# Side-chain edits in a minibinder against GrpE

The target is the molecular chaperone GrpE from Pseudonocardiaceae: MTVTGTYARWRAEARQRRQHREFRIEEPLWGKEERERLRELVTQVSTALAAAERQSATAGTGSGLSESDLATAATALWRARKRLDGADDRAARQAGRLLAMSQESLEAAGVAVQDHDGTLYDSGLALEVLVFQDEPGFTAERVVETVRPSVYLADRRIQMGQVIVGCPVAPGNTEDRNARHH

The starting binder has 73 residues in three helices: SMSEEARREMERAVVRLLEERRLMSPFEVLEEMIRIVEDAYRASRSEGVSLQQAIDEFEEIVKEQLRRRLARQ

Folding the sequences together gives this model.
């Protein structure tokens, strides 16, 4: 009860601050129904993915349990470094250097992390394409974003990278390209 | 209707959110969903897209990306 009341006050204050920031374009009005739609969606996502993550953790980690933890840790380091890239405050730069040292130590131990941003995509590559998007101006399929890196232990892949691929656009064709590699 | 560019950006943000959400509280996930919808709405407002239409498209993309992620399991 108290938590609910605090949240409602916080939400009202956040709405008010947003309206005061800049008035170049009118702020959209988030009514009760719109917020409820998204809150329900949060619950649906959480429920569905929690069940799937329990199944994956049980099924895929037999003799390779430490490899899964290793890939998770290496991925977290890569993601943190990516978020800190270009930061110019002292603490963030120091944290970035420590993360870089940690990743270099892992590489020396045989744990390599591969970021695929900007690379040419070929369906023979061991990558999981989460979505194909039509990209005007592309002349070849190319990774526009690495969502999860590939991780190797002693040259053996212990985690498959997950990417978003941009595709050349045929004139007038904007349909989903996810099926085009079948 | 939303521009193809706004839709692509929304889709990228959704894919990113589904991967990163386990580092986030339910409140943080909700706030990120609101931000994604607001960004798409602002990008598409000149084309007559309403907030409801942006939410409709967002829900469709989330459900499709969720379905794809679960199918890969």
């Amino acid at each position: 009860m108290t938590v609910t009341g605090t949240y409602a006050r916080w939400r009202a204050e956040a709405r008010q601050r947003r309206q005061h920031r800049e008035f170049r374009i009118e702020e959209p009005l988030w009514g009760k129904e719109e917020r409820e739609r998204l809150r329900e969606l949060v619950t649906q996502v959480s429920t569905a993915l929690a069940a799937a993550e329990r199944q994956s953790a049980t099924a895929g980690t037999g003799s390779g349990l430490s490899e899964s933890d290793l890939a998770t840790a290496a991925t977290a380091l890569w993601r943190a470094r990516k978020r800190l890239d270009g930061a110019d405050d002292r603490a963030a730069r120091q944290a970035g250097r420590l993360l870089a040292m940690s990743q270099e130590s892992l590489e020396a131990a045989g744990v390599a992390v591969q970021d695929h941003d900007g690379t040419l995509y070929d369906s023979g590559l061991a990558l999981e394409v989460l979505v194909f998007q039509d990209e005007p101006g592309f002349t070849a399929e190319r990774v526009v974003e690495t969502v999860r890196p590939s991780v190797y232990l002693a040259d053996r892949r212990i985690q498959m990278g997950q990417v978003i691929v941009g595709c050349p656009v045929a004139p007038g064709n904007t349909e989903d390209r996810n099926a085009r590699h079948h | 209707s939303m521009s193809e560019e706004a839709r692509r950006e929304m889709e990228r943000a959704v894919v990113r959110l589904l991967e990163e959400r386990r580092l986030m509280s339910p409140f943080e996930v909700l706030e990120e969903m609101i931000r994604i919808v607001e960004d798409a709405y602002r990008a598409s407002r000149s084309e007559g897209v309403s907030l409801q239409q942006a939410i409709d498209e967002f829900e469709e993309i989330v459900k499709e990306q969720l379905r794809r992620r679960l199918a890969r399991q």

The site on GrpE includes a helical face lined by L38, L41, V42, V45 and L49, a loop carrying W30, and strands bearing V131, Q133, V147 and I164. Charged target residues, including R37, E53, R79, R83 and E135, also take part.

All structures and binding outcomes here are computational estimates, and none has been measured. Each design is made from, and compared with, the best one so far, called the parent sequence.

## L66->I

Q: Would L66->I disrupt binding to the target?

A: No, predicted binding looks undisturbed. In binder helix 3, L66 rests against target V45, A48 and L49, while isoleucine, which branches closer to the backbone, keeps only V45. The reduced packing seems tolerable, but the parent sequence keeps leucine.

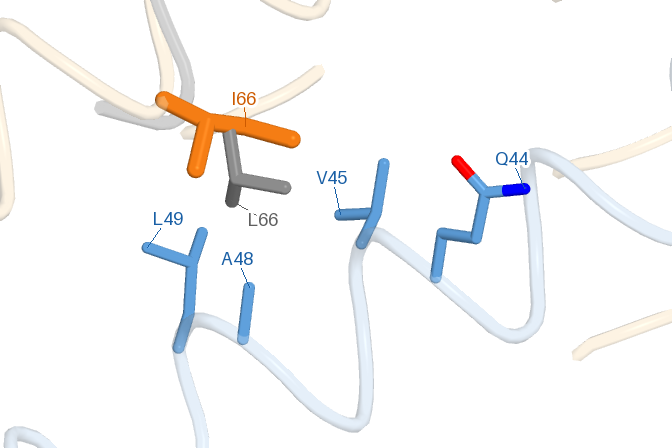
L66->I beside target V45, A48 and L49, with the old side chain gray, the new one orange and target residues blue. Dashes in these pictures mark polar contacts in a single prediction; only those that persist from model to model count as bonds in the text.

## E11->Q

Q: Is E11->Q beneficial, detrimental, or neutral?

A: Beneficial, by prediction, and the edit is carried forward. Both side chains hydrogen-bond from binder helix 1 to target Q133. Glutamine sheds the negative charge and a contact with target V131, while binder R8 gains packing against target E135. These small shifts do not clearly explain the gain.

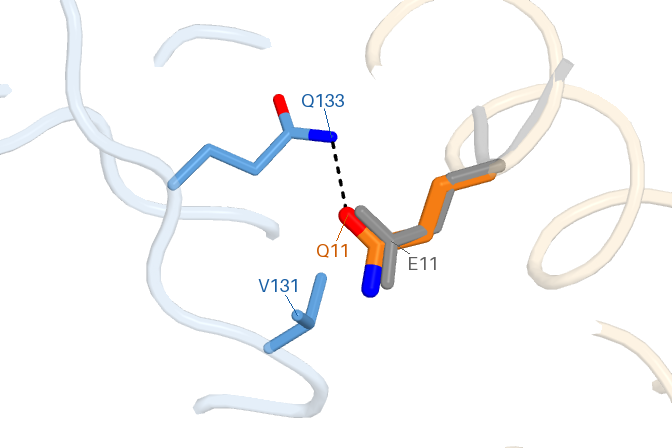
E11->Q with target V131 and Q133.

## L23->M

Q: I'm deciding whether to order the L23->M design. Does it bind better or worse than the parent sequence?

A: Neither, it is predicted to be about the same. Neither hydrophobic side chain makes lasting contact with the target from this helix 1 position. Leucine stays.

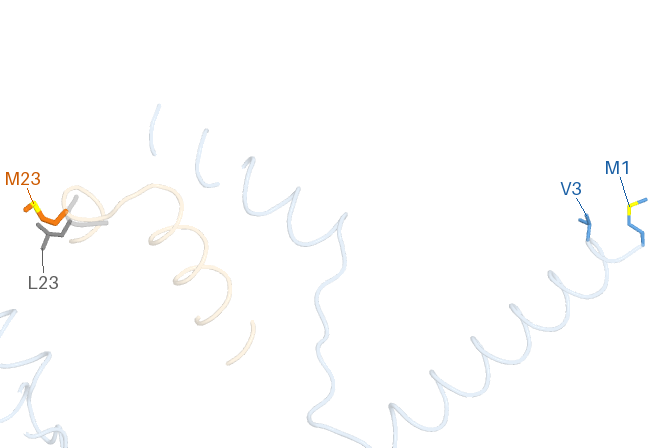
L23->M with target M1 and V3.

## D56->A

Q: Would D56->A disrupt binding?

A: No, modelled binding holds. D56, in binder helix 3, forms a salt bridge with target R37, which alanine only grazes. The bridge appears dispensable, perhaps because binder E59 also pairs with that arginine. The edit is not kept.

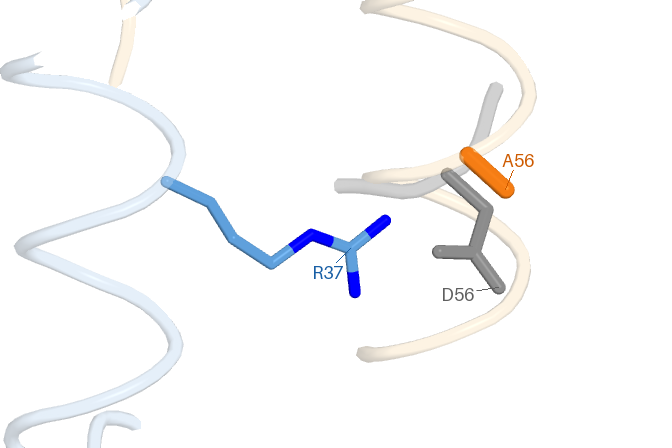
D56->A with target R37.

## Q11->R + M33->F + R35->E

Q: Which label fits Q11->R + M33->F + R35->E: beneficial, detrimental, or neutral?

A: Detrimental in the prediction, so the parent sequence stands. Binder R11 retains the hydrogen bond to target Q133. In helix 2, F33 meets target L41 and V42 as methionine does, and position 35 has no stable partner either way.

Elsewhere, binder R8 loses its backbone hydrogen bond to target Q133 and trades packing on E135 for P136, while binder V15 loses target V147. Helix 1 may be seated less well, but no single edit can be blamed.

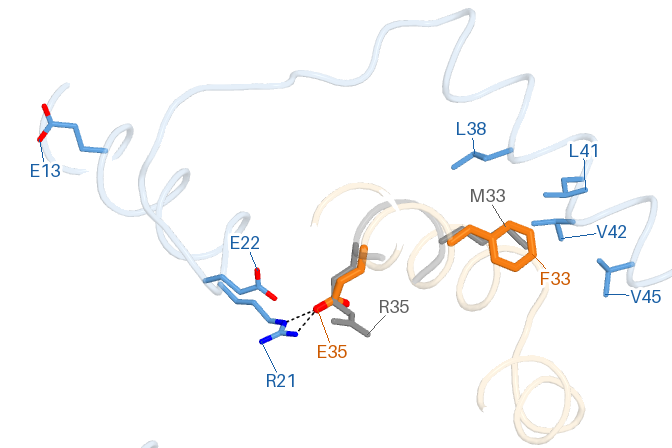
M33->F + R35->E with target residues including L38, L41, V42 and V45.

## M33->Y

Q: Does the M33->Y design bind better or worse than the parent sequence?

A: Neither, computed binding is about level. Tyrosine keeps methionine's contacts with target L41 and V42 and adds L38, but the binder shifts and its L18 leaves target V45. The gain and loss may cancel. Methionine stays.

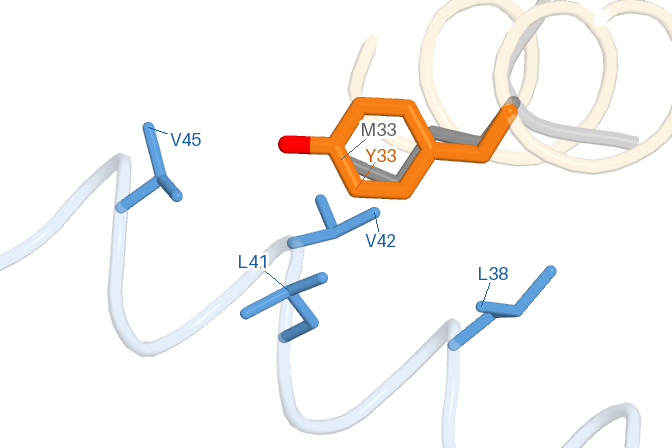
M33->Y with target L38, L41, V42 and V45.

## L18->A

Q: Would L18->A disrupt binding to the target?

A: Yes, predicted binding is weakened, and the edit is dropped. L18 reaches from binder helix 1 to target V45, whereas alanine is too short to hold that contact. Binder R21 also loses its salt bridge to target E53, and binder L30 its contact with target V42. Leucine's bulk probably supports the surrounding interface as well.

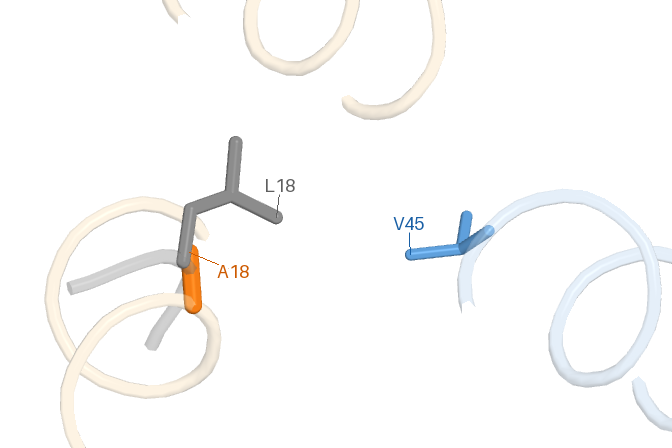
L18->A with target V45.

## R21->Y

Q: Is R21->Y beneficial, detrimental, or neutral?

A: Beneficial, as modelled, and it joins the parent sequence. In binder helix 1, arginine lies against target L49 and pairs with E53. Tyrosine covers target V45, S46 and L49 and hydrogen-bonds to S46, while binder R22 picks up a salt bridge to target E53. A ring with a polar tip plausibly suits this mostly nonpolar patch better than a charged chain.

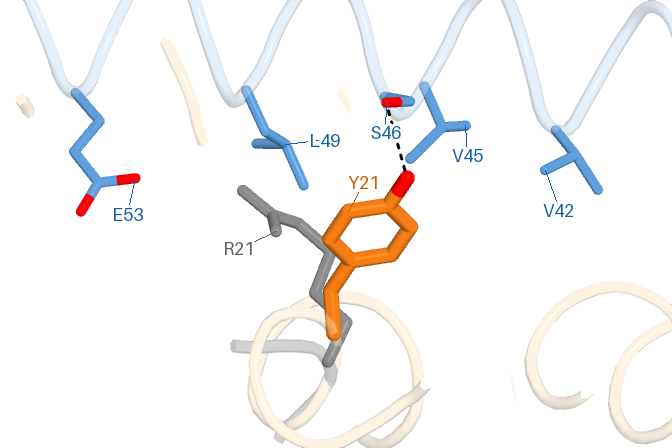
R21->Y with target V45, S46, L49 and E53.

## E20->L

Q: I'm considering ordering E20->L. Does it bind better or worse than the parent sequence?

A: Worse; predicted binding drops. E20, in binder helix 1, forms salt bridges with target R79 and R83. Leucine still leans on target R79 but offers the arginines no polar partner, which likely accounts for the loss. Glutamate stays.

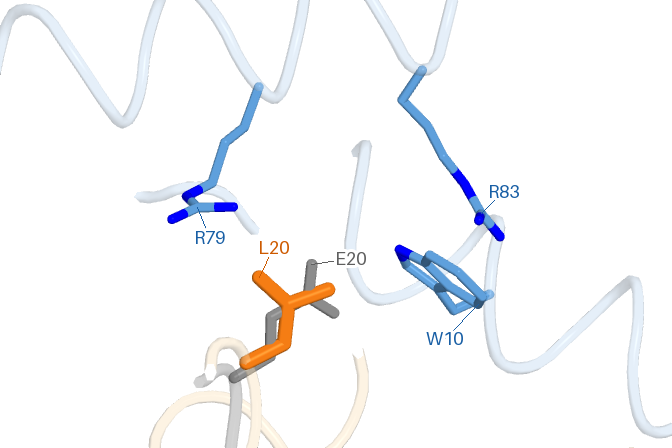
E20->L with target W10, R79 and R83.

## E20->Y

Q: Would E20->Y disrupt binding?

A: No, it looks undisturbed in the prediction. Glutamate's salt bridges go, as does the one from binder E19 to target R79. However, tyrosine lies against target T75, R79 and V147 and hydrogen-bonds to the V147 backbone. These contacts may supply compensation that leucine cannot. The parent sequence is unchanged.

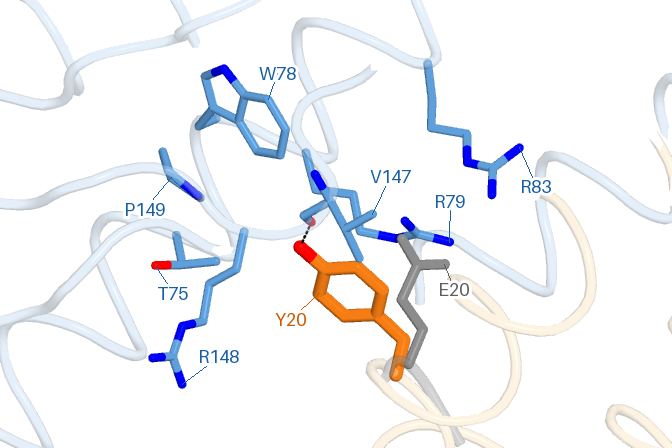
E20->Y with target T75, R79, R83 and V147.

## E9->H + L18->A + F58->E

Q: Which label fits E9->H + L18->A + F58->E: beneficial, detrimental, or neutral?

A: Detrimental, with a large predicted loss, and nothing is kept. The design cannot be placed reliably on the target, so its contacts are unknown.

In the parent sequence, E9 has no regular target partner, L18 touches target V45, and F58 in helix 3 sits against target L38 and L41. L18->A is unfavorable alone, and a charge beside two leucines probably adds a penalty, though this design does not isolate it.

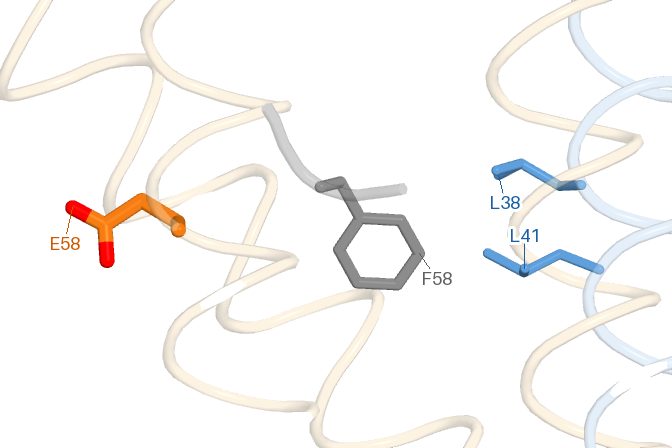
F58->E with target L38 and L41, the design overlaid on the parent sequence's pose.

## V15->I + E19->A + E59->A

Q: Does V15->I + E19->A + E59->A bind better or worse than the parent sequence?

A: Better; computed binding improves, and all three edits are carried forward. In binder helix 1, the larger I15 keeps target V147 and I164 and exchanges L130 for V131. Binder A19 gives up a salt bridge to target R79 and only brushes V147. In helix 3, A59 trades a bridge to target R37 for contact with target L41, which binder V62 releases.

Improved nonpolar fit may outweigh the lost bridges, but each edit's share is unknown.

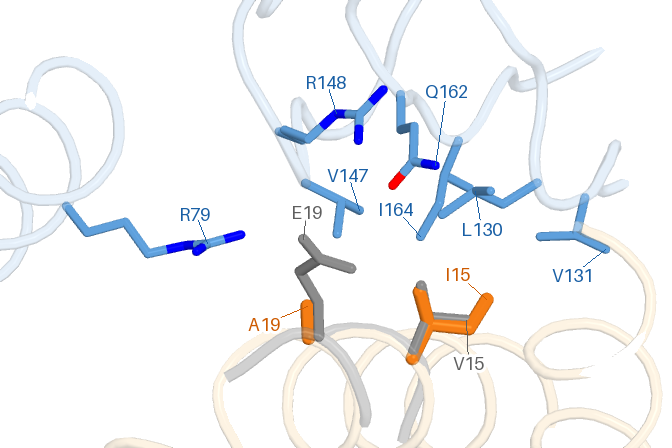
V15->I + E19->A with target R79, L130, V131, V147 and I164.

## F58->W

Q: Would F58->W disrupt binding to the target?

A: Yes, predicted binding is severely disrupted. Tryptophan touches target L38 and L41 just as phenylalanine does. Yet binder L18 and Y21 both lose target V45, and Y21 also loses packing on target S46 while gaining a hydrogen bond to E53. The bigger ring may push helix 1 out of position. Phenylalanine stays.

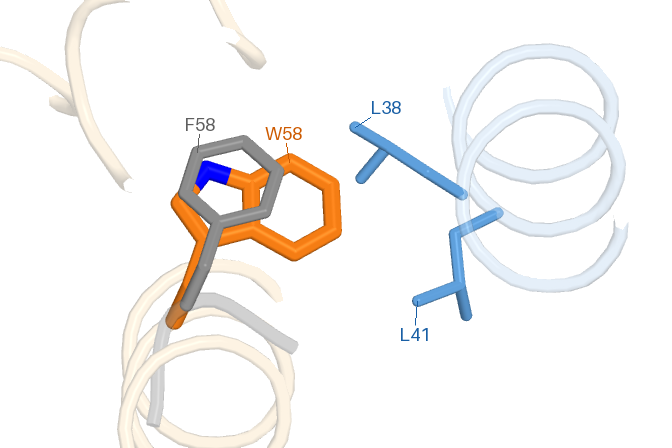
F58->W with target L38 and L41.

## R7->A

Q: Is R7->A beneficial, detrimental, or neutral?

A: Neutral, by prediction. Early in binder helix 1, neither arginine nor alanine engages the target consistently, so there seems little to lose. The edit is not adopted.

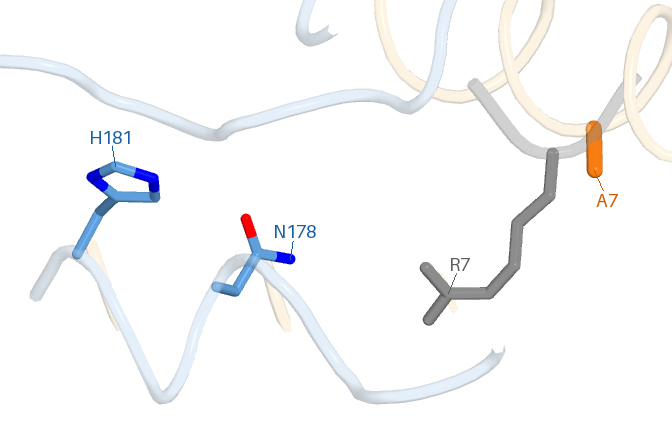
R7->A with target N178 and H181.

## Q11->E

Q: If I order Q11->E, should I expect better or worse binding than from the parent sequence?

A: Neither, expected binding is about the same. Both side chains touch target V131 and hydrogen-bond to Q133. Glutamine's earlier advantage does not reappear, so it may depend on the rest of the binder. Q11 remains in the parent sequence.

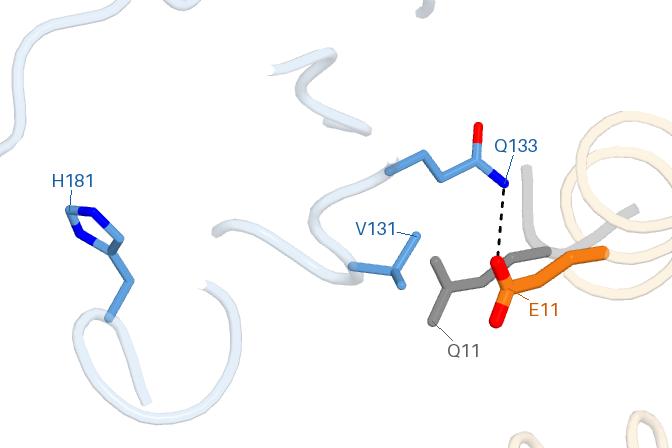
Q11->E with target V131, Q133 and H181.

## E4->R

Q: Would E4->R disrupt binding?

A: No, modelled binding is essentially unchanged. E4, near the start of binder helix 1, has no persistent partner, whereas arginine forms a salt bridge with target D134. A peripheral ion pair may add little because water competes for both charges. The edit is not kept.

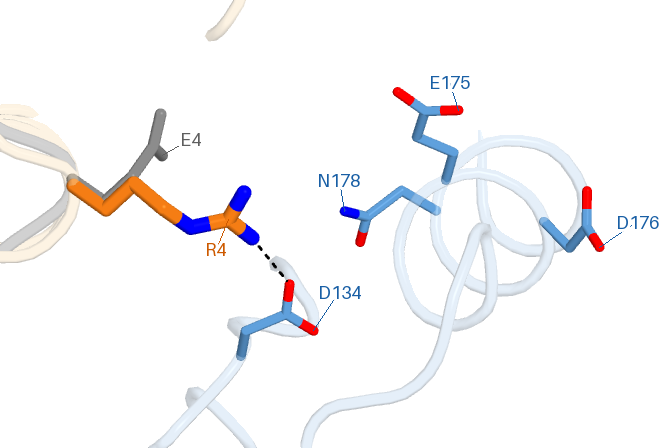
E4->R with target D134, E175, D176 and N178.

## R8->L + L70->F + R72->K

Q: Which label fits R8->L + L70->F + R72->K: beneficial, detrimental, or neutral?

A: Detrimental by a wide predicted margin, so the parent sequence stands. In binder helix 1, L8 preserves the contacts with target Q133 but loses arginine's salt bridge to E135 and hydrogen bond to the D134 backbone. In helix 3, F70 settles against target A48, which leucine only skims. Binder K72 still touches target E128 but loses the salt bridge and the contact with target L130.

Losing the arginines' polar interactions is a plausible cause, though none of these edits is tested alone.

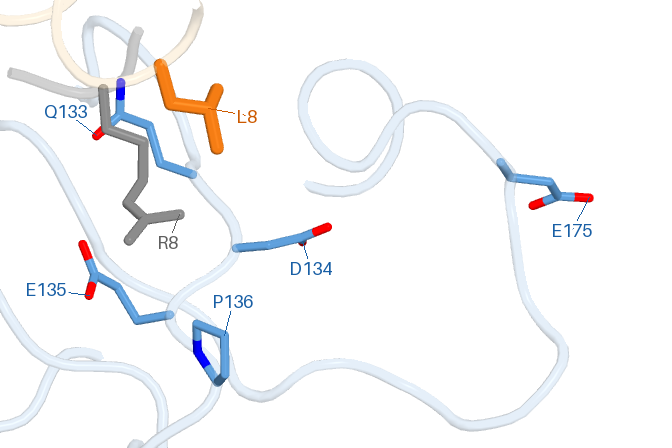
R8->L with target Q133, D134, E135 and P136.

## What GrpE wants from a binder

The best design overall carries E11->Q + V15->I + E19->A + R21->Y + E59->A: SMSEEARREMQRAVIRLLAEYRLMSPFEVLEEMIRIVEDAYRASRSEGVSLQQAIDEFAEIVKEQLRRRLARQ

It is predicted to bind far better than the starting binder, and its interface is modelled with confidence.

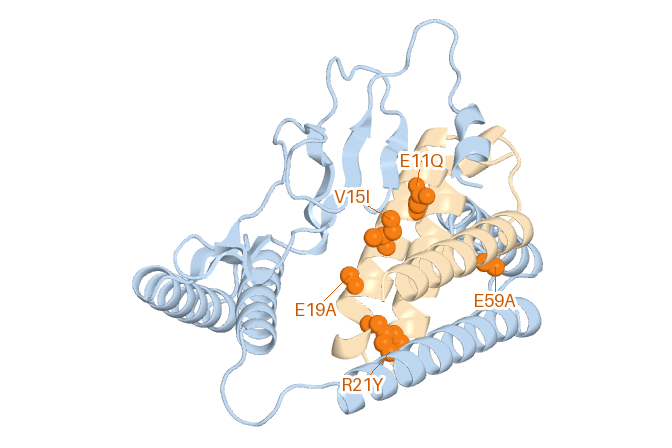
The final complex, with the target pale blue, the binder pale orange and side chains that differ from the start as orange spheres.

On the target's helical face, the predictions favor well-sized nonpolar and aromatic side chains: binder L18 against target V45, binder Y21 across target V45, S46 and L49, and binder F58 against target L38 and L41.

Along the strands, they favor a hydrogen-bonding residue at binder position 11 for target Q133. Evidence from combined edits also supports binder I15 on target V131, V147 and I164, and binder R8 and R72 opposite target E135 and E128. Binder position 20 does best with glutamate for the target's arginines, or tyrosine with its alternative contacts. Salt bridges from binder positions 19, 56 and 59 appear dispensable in the settings tried, and adding one at position 4 brings no clear gain.

The predictions argue against shrinking binder L18 to alanine, enlarging F58 to tryptophan or replacing E20 with leucine. Less directly, they also warn against putting a charge at binder position 58 or giving up R8 and R72.